Editing a nanobody against a DUF86 domain-containing protein

The target is a DUF86 domain-containing protein from Eubacteriales: MNEDRLLAVIADMSESIEQLKQCRIILESKEEDETSIFITYGLKQLFVESFITVEDFTSIMLKELKRFKIGIDMRQGLSILLENHIIDERQNDFLNAARLLRNRISHRYKEPSREELMAFVKNQEDSFDEILTVMKRQLIK

The starting nanobody, numbered sequentially like the target, is: QLQLVESGGGLVQAGGSMRLSCAASRNVDLVIYGWHRQAPGKQRELVAKILDDLTNYADSVKGRFTISRDNTKNTVYLQMNSLKVEDTAVYYCAARLLRTLESYWGQGTQVTVSS

Here is the predicted structure of the unmutated complex.
């Protein structure tokens, strides 16, 4: 296992989750003003970064399992993590929902609304924390 | 800069119990704390490690030793039960910071188990 890469992934994920939660709280608690659009862009970027960190984690685990292949897509990667009990079915459902939402952010005509993204972050707060625990569990082994 | 200070070592009879403490000089998140030991003439070996509430133990101490952390006191503990003469060693506290990859070590505390 590339331990140094996993350490960095865990640190990045922890920071991204913290910032994502703070960004959502700010947008939820303040009246909309001229800064709200910039904070909304921040929310989108932080969400994308948290998922990139999940992609990096998945790549590290696939290499450890000797299942890494060039061109493997993220849905297939998550399925392998589920098969090997690194994540459970709820976590797999969450990560696939996050994947689809992240893909919509990349497509100008499919972008989620601010409210949709905020709701996802709020409703899945525990799920983000669970994924971080999954990553930490692989490190401590 | 992180300083680690071990305490709680000493002499104990086989079958006895002892608790080691490792005081960290400041509060740090995203850190792996570990206890290592080095018996005379042997290589230093990992005994136990902790990240948040996740733990891992060397096979030789499973079921007898428990690592724990009190975040409010910046202290890591090693509870050692059912001690054996083979547990005699200098015990070191170590920390590895995930954000910087830096490692820090304490000065060590002697544990001597007499039969």
């Amino acid at each position: 296992m590339n331990e140094d890469r996993l350490l960095a992934v865990i640190a990045d994920m922890s920071e991204s989750i913290e910032q994502l939660k703070q960004c959502r709280i700010i947008l939820e608690s303040k009246e909309e003003d001229e800064t709200s659009i910039f904070i909304t862009y921040g929310l989108k970027q932080l969400f994308v970064e948290s998922f990139i960190t999940v992609e990096d984690f998945t790549s590290i685990m696939l290499k450890e399992l000797k299942r890494f292949k060039i061109g493997i897509d993220m849905r297939q990667g998550l399925s392998i993590l589920l098969e090997n009990h690194i994540i459970d079915e709820r976590q797999n459902d969450f990560l696939n929902a996050a994947r689809l939402l992240r893909n919509r952010i990349s497509h100008r005509y499919k972008e989620p609304s601010r409210e949709e993204l905020m709701a996802f972050v709020k409703n899945q707060e525990d799920s983000f924390d669970e994924i971080l625990t999954v990553m930490k569990r692989q490190l401590i082994k | 800069q992180l300083q680690l200070v071990e305490s709680g070592g000493g002499l104990v009879q086989a079958g006895g119990s002892m608790r080691l403490s490792c005081a960290a000089s400041r509060n740090v998140d995203l850190v792996i704390y570990g206890w290592h030991r080095q018996a005379p003439g042997k290589q230093r070996e990992l005994v136990a490690k902790i990240l948040d509430d996740l733990t891992n133990y060397a096979d030789s101490v499973k079921g007898r030793f428990t690592i724990s952390r009190d975040n409010t006191k910046n202290t890591v503990y090693l509870q050692m039960n059912s001690l054996k003469v083979e547990d005699t060693a200098v015990y070191y506290c170590a920390a590895r910071l995930l954000r910087t990859l830096e490692s820090y070590w304490g000065q060590g505390t002697q544990v001597t188990v007499s039969s």

All structures and binding effects here come from computation, and none has been measured.

The first mutant carries L51F in the binder's CDR2 loop, where Leu51 rests against target Lys136. Computed binding goes down sharply. The nanobody can no longer be placed reliably, perhaps because the ring is too bulky, and the starting design remains the parent sequence.

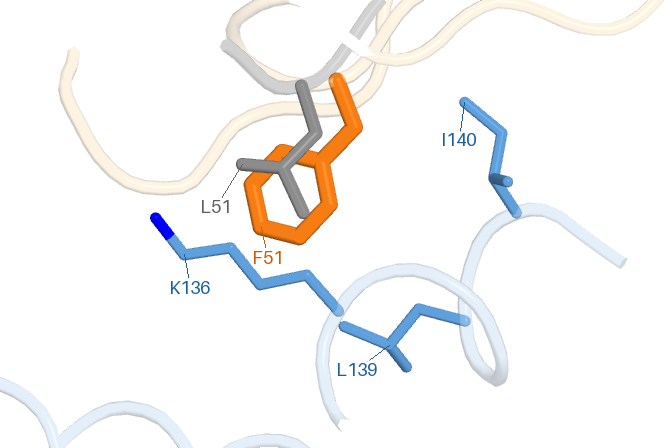
L51F beside target Lys136, Leu139 and Ile140, with the old side chain gray, the new one orange and target residues blue. Dashes in these pictures mark polar contacts in a single prediction; the discussion ignores those that don't recur across predictions.

V28L and D29G in CDR1 join S103T in CDR3, all at positions without lasting target contact. Predicted affinity is lower than for the parent sequence. The new residues also stay off the target, while binder Arg99 gains a salt bridge to target Glu15 and binder Leu30 loses its packing on target Ser14. Any effect is probably indirect.

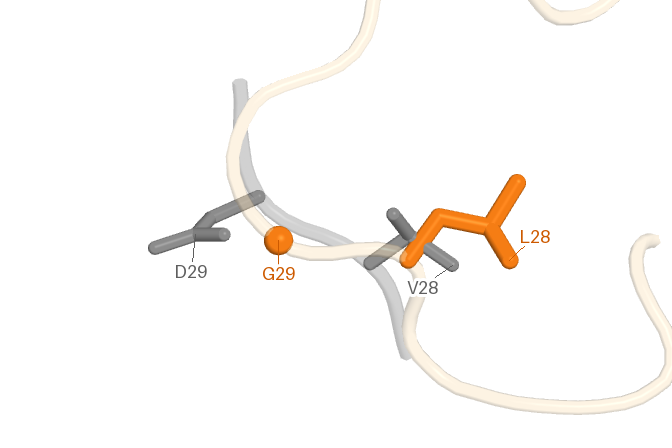
V28L and D29G, with no target residue near enough to draw.

N56L replaces a CDR2 asparagine that grazes target Ile140 and Lys141. The predicted effect is strongly negative, and no dependable pose emerges. This spot may need a polar amide, which leucine lacks.

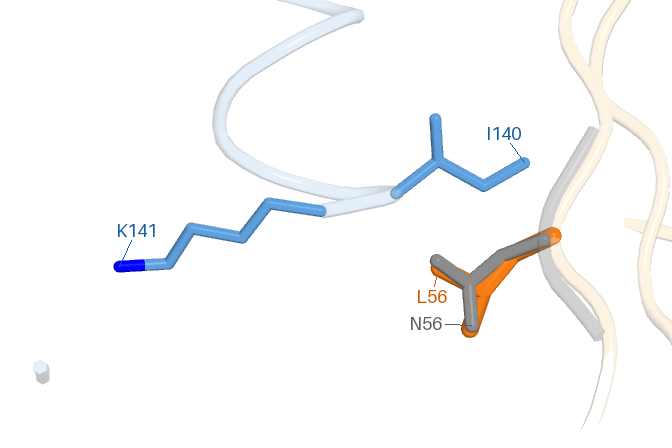
N56L beside target Ile140 and Lys141.

L51W puts tryptophan in place of the leucine lying against target Lys136. Predicted affinity is far lower. As with phenylalanine, the pose becomes uncertain, suggesting little room for an aromatic ring.

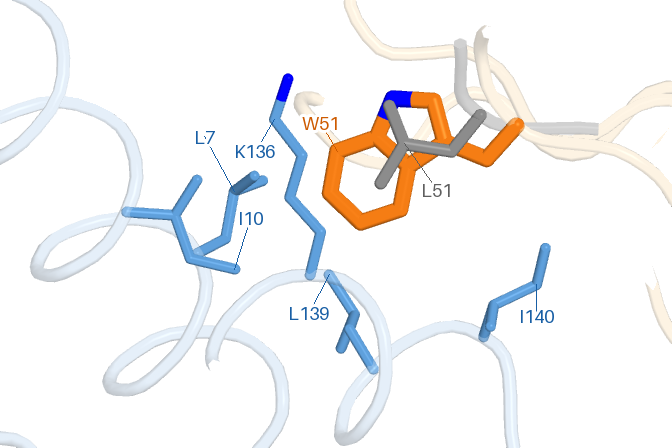
L51W among target Leu7, Ile10, Lys136, Leu139 and Ile140.

K49D reverses the charge of a CDR2 lysine that packs against target Ile140 and hydrogen-bonds to its backbone. Computed binding goes down steeply. Aspartate only brushes that residue, and binder Leu98 loses its packing on target Leu139. A short acid probably cannot replace a long hydrogen-bond donor.

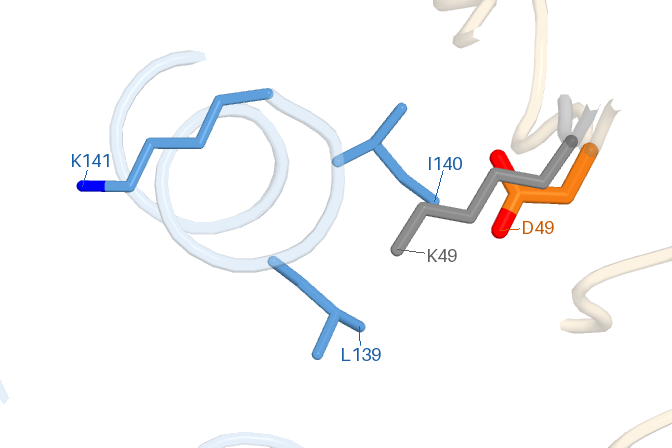
K49D beside target Leu139, Ile140 and Lys141.

I32V trims a CDR1 isoleucine that leans on target Leu139. Predicted affinity is higher, and this mutant becomes the parent sequence. Valine only skims target Leu139 and Ile140, but binder Asn56 gains a hydrogen bond to the target's Ile140 backbone, and binder Arg96 settles against target Leu7. The smaller residue may let its neighbours seat better.

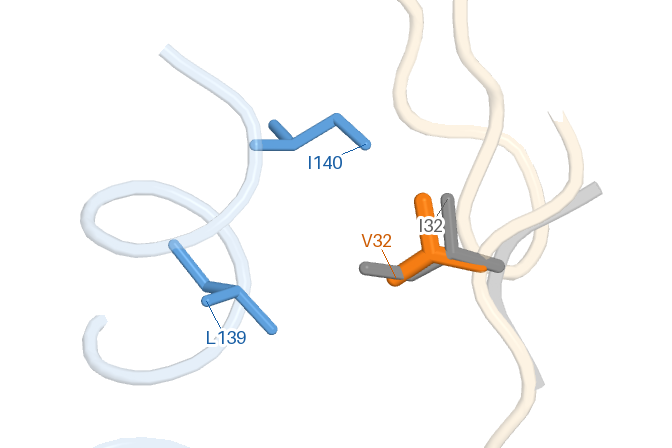
I32V beside target Leu139 and Ile140.

L51S introduces a small polar residue where leucine now contacts target Lys136 and Ile140. The predicted effect is strongly negative, leaving no reliable pose. Together with the aromatic edits, this suggests a need for a medium-sized hydrophobic side chain.

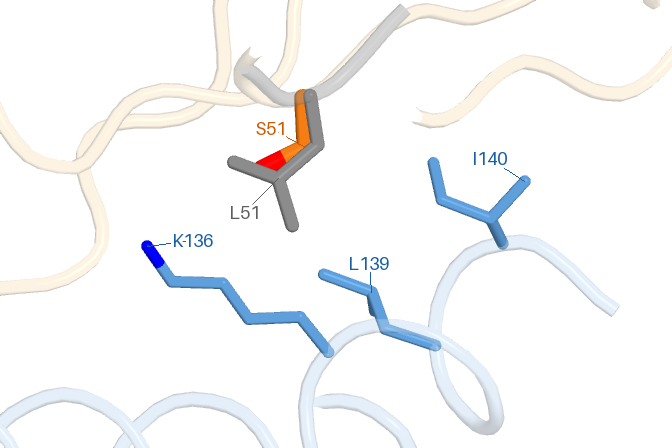
L51S beside target Lys136, Leu139 and Ile140.

The next mutant combines V32L, L98F and L101G. Binder Val32 skims target Leu139 and Ile140; in CDR3, Leu98 contacts target Leu7, Ile10 and Leu139, and Leu101 contacts target Asp4 and Leu7. Computed binding goes up, so all three edits enter the parent sequence. Binder Leu32 grazes target Ile140, phenylalanine keeps its predecessor's partners, and glycine makes no lasting contact. These contacts do not explain the gain, and no edit can be credited alone.

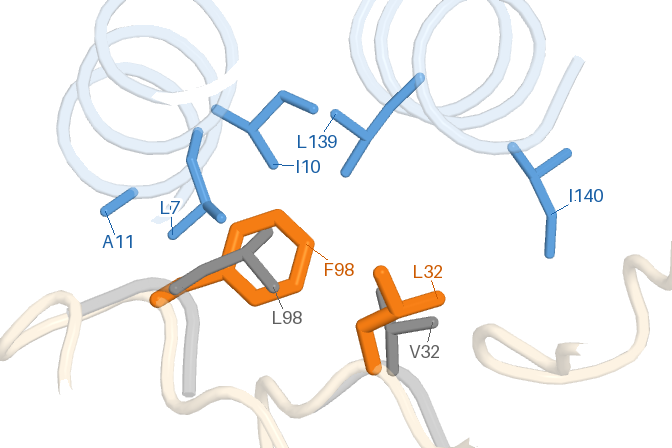
L98F and V32L among target Leu7, Ile10, Ala11, Leu139 and Ile140.

G101R adds a long, charged side chain where glycine makes no stable contact. Predicted affinity is about the same, and the parent sequence keeps glycine. Arginine lies against target Asp4 and Leu7, as leucine did, so contact from this position seems dispensable.

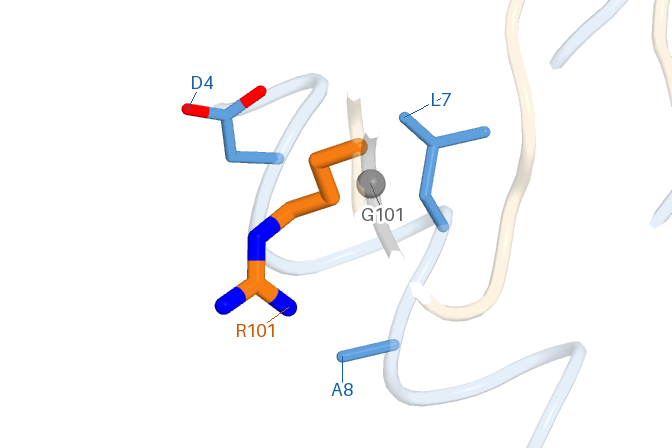
G101R beside target Asp4, Leu7 and Ala8.

F98V shrinks the binder residue nestled against target Leu7, Ile10 and Leu139. The predicted effect is positive, and the edit is carried forward. Valine retains target Leu7 and Ile10 but gives up Leu139, while binder Leu54 gains contact with target Thr133. A compact hydrophobic residue may allow a better fit elsewhere.

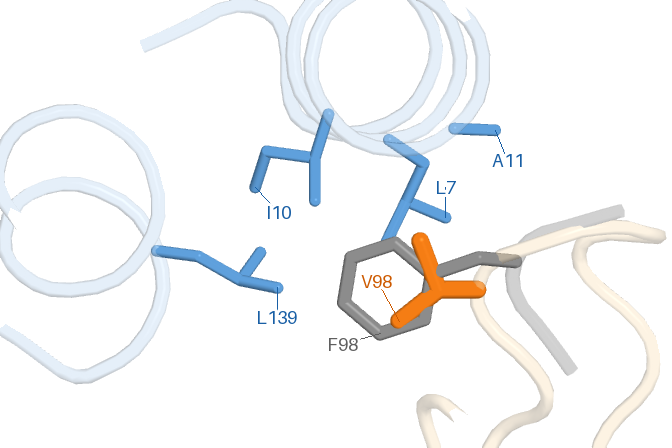
F98V among target Leu7, Ile10, Ala11 and Leu139.

K49W replaces a lysine that rests on target Ile140 and now hydrogen-bonds to the backbones of both Ile140 and Lys141. Computed binding goes down. Tryptophan keeps the packing and bond at target Ile140 but loses the Lys141 bond. Lysine's flexible, charged tip probably suits this end of the target chain better.

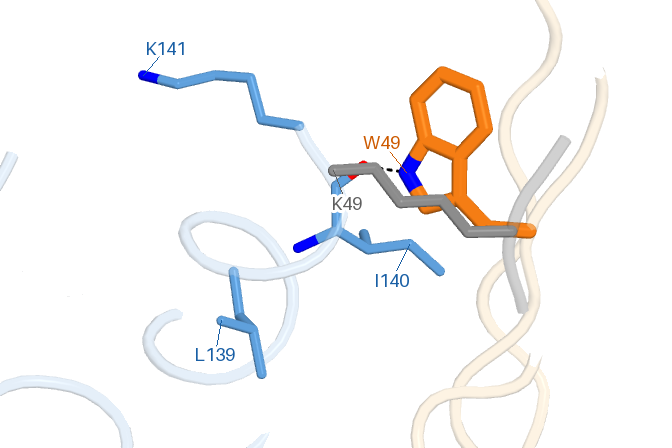
K49W beside target Leu139, Ile140 and Lys141.

L30H, L32Q and R96K come together. Binder Leu30 lightly touches target Ser14 and Lys136, and binder Leu32 skims target Leu139 and Ile140. Binder Arg96 forms salt bridges with target Glu3 and Asp4 and leans on Leu7. Predicted affinity is much lower. Lysine preserves arginine's contacts and the other new residues remain marginal, but binder Lys49 loses its bond to target Lys141. Polar glutamine near hydrophobic residues may be costly, though no edit is isolated.

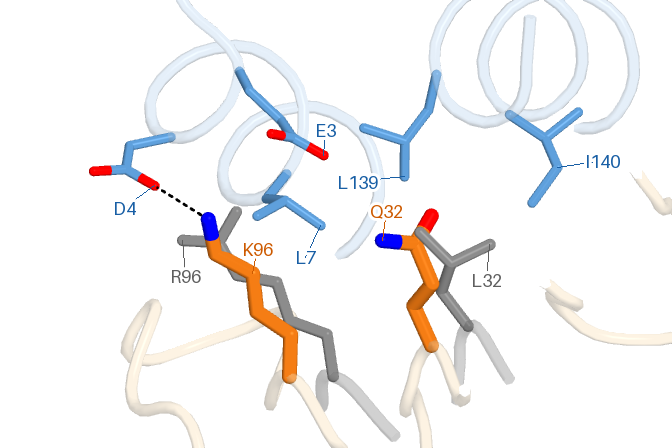
R96K and L32Q near target Glu3, Asp4, Leu7, Leu139 and Ile140.

Another mutant carries L32I, N56D and V98L. Beforehand, binder Leu32 grazes target Leu139 and Ile140, binder Asn56 touches and hydrogen-bonds to target Ile140, and binder Val98 contacts target Leu7 and Ile10. Computed binding goes down sharply. The new isoleucine and leucine reach target Leu139, but aspartate loses the backbone bond. Because the other edits restore starting residues, N56D is a plausible culprit: a carboxylate cannot donate a hydrogen bond. The reversions may also contribute.

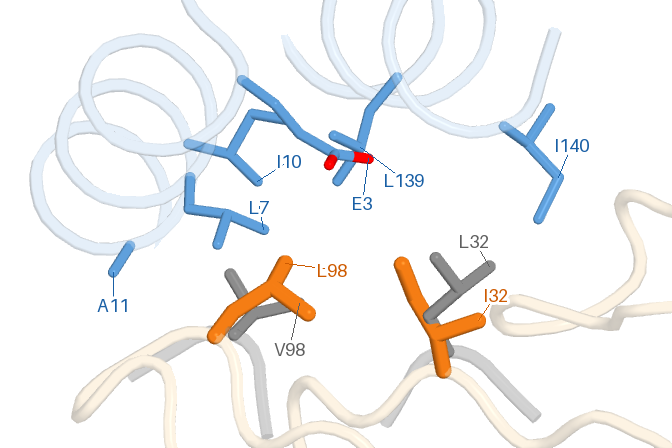
V98L and L32I among target Leu7, Ile10, Leu139 and Ile140.

L30W, K49Q and L51Y alter, respectively, the light contact with target Ser14 and Lys136, the bonds to target Ile140 and Lys141, and the packing against target Lys136. The predicted effect is strongly negative. The pose shifts: tryptophan meets target Ala11, Ser14 and Glu15, tyrosine moves to target Leu7, and glutamine has no steady partner. The new contacts apparently cannot compensate for the disrupted CDR2 grip.

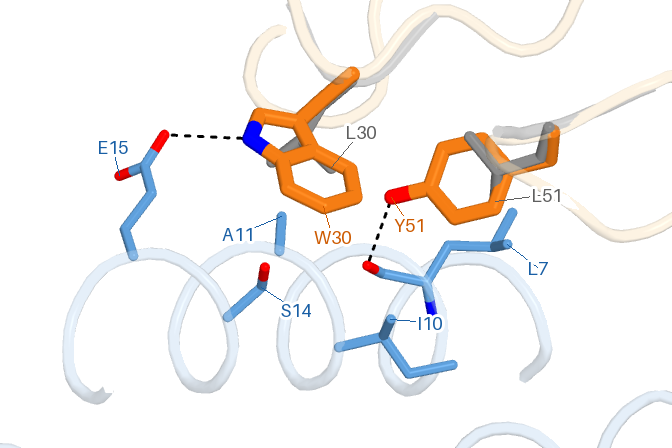
L51Y and L30W near target Leu7, Ala11, Ser14 and Glu15, with the old binder laid onto the new pose.

L30Y, T55S and R99Y change residues that only brush the target: leucine at target Ser14 and Lys136, threonine at Ile140, and arginine at Ala11, Ser14 and Glu15. Predicted affinity is lower. Both tyrosines press against their predecessors' partners, binder Tyr30 adding hydrogen bonds, while serine stays marginal. However, binder Asp52, Leu54 and Val98 each lose some packing, so bulk at the edge may unsettle the centre.

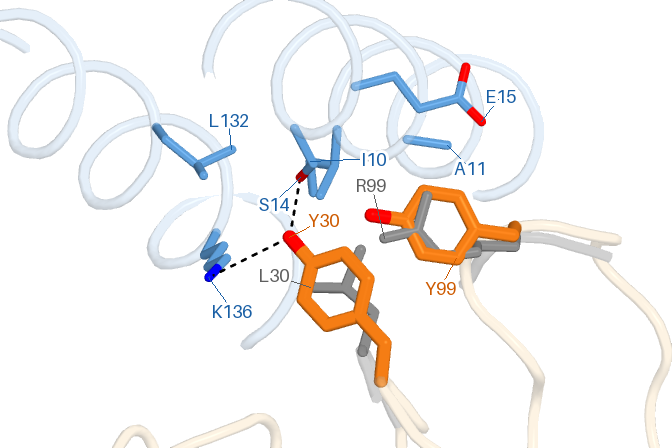
L30Y and R99Y near target Ala11, Ser14, Glu15 and Lys136.

V28L now appears alone, at a position with no persistent target contact. Computed binding is essentially unchanged, and the parent sequence stands. Leucine also stays off the target, hinting that D29G or S103T caused the earlier decline, albeit in a different background.

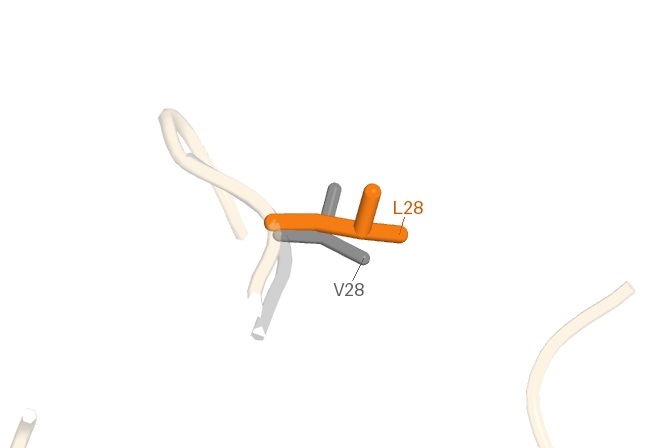
V28L, with no target residue near enough to draw.

N56I, R96Q and R99H change the asparagine bonded to target Ile140, the arginine paired with target Glu3 and Asp4, and the arginine skimming target Ala11, Ser14 and Glu15. Predicted affinity is far lower. The new residues contact target Ile140, Leu7 and Ala11, respectively, but those salt bridges vanish, as do the backbone bonds from binder positions 49 and 56. Packing alone seems a poor substitute.

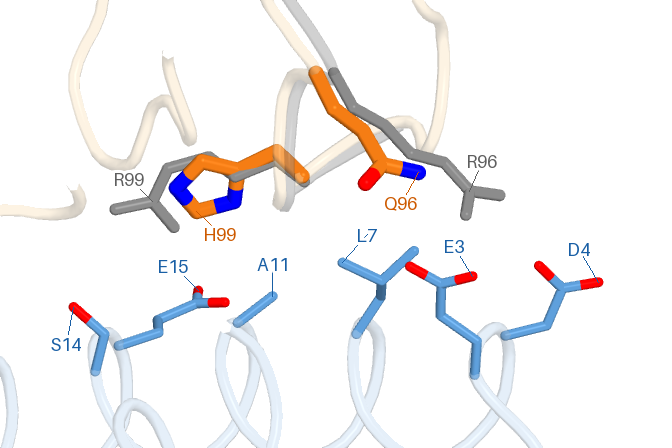
R96Q and R99H near target Glu3, Asp4, Leu7, Ala11, Ser14 and Glu15.

R96H changes only the arginine that pairs with target Glu3 and Asp4 and lies along Leu7. Computed binding goes down steeply. Histidine holds no stable contact, probably being too short and too weakly charged to engage the acids.

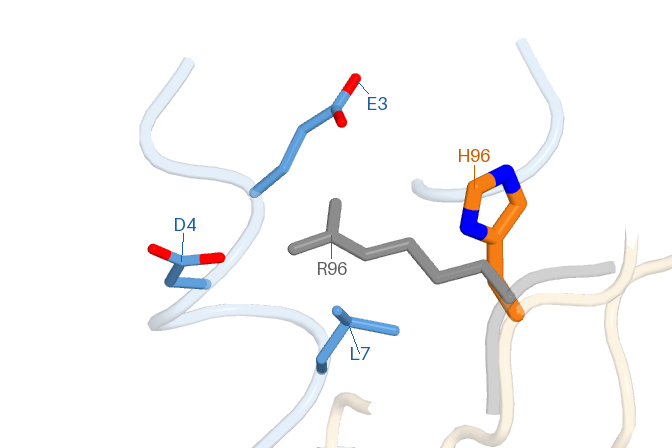
R96H beside target Glu3, Asp4 and Leu7.

The best design overall carries I32L, L98V and L101G relative to the start, with far higher predicted affinity and a confidently modelled interface: QLQLVESGGGLVQAGGSMRLSCAASRNVDLVLYGWHRQAPGKQRELVAKILDDLTNYADSVKGRFTISRDNTKNTVYLQMNSLKVEDTAVYYCAARLVRTGESYWGQGTQVTVSS

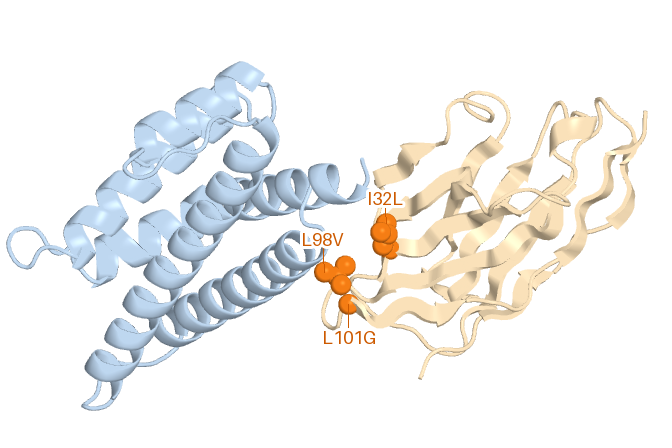
The final complex, with the target pale blue, the binder pale orange and side chains that differ from the start as orange spheres.

Against this target, the predictions favor a CDR2 that grips the end of the chain. Binder Lys49 and Asn56 supply hydrogen bonds to the target backbone around Ile140, a medium-sized hydrophobic Leu51 and an acidic Asp52 engage target Lys136, and binder Leu54 covers target Thr133, Lys136 and Arg137. In CDR3, they favor a long, positive Arg96 for target Glu3 and Asp4, and a compact hydrophobic Val98 for target Leu7 and Ile10.

Light aliphatic contact appears sufficient at binder position 32, and position 101 needs no side chain. The predictions disfavor aromatic residues or serine at binder position 51, acids or hydrophobic replacements at 49 and 56, and loss of charge at 96. Extra contacts from bulky residues at 30 and 99 bring no computed gain in the combinations tried.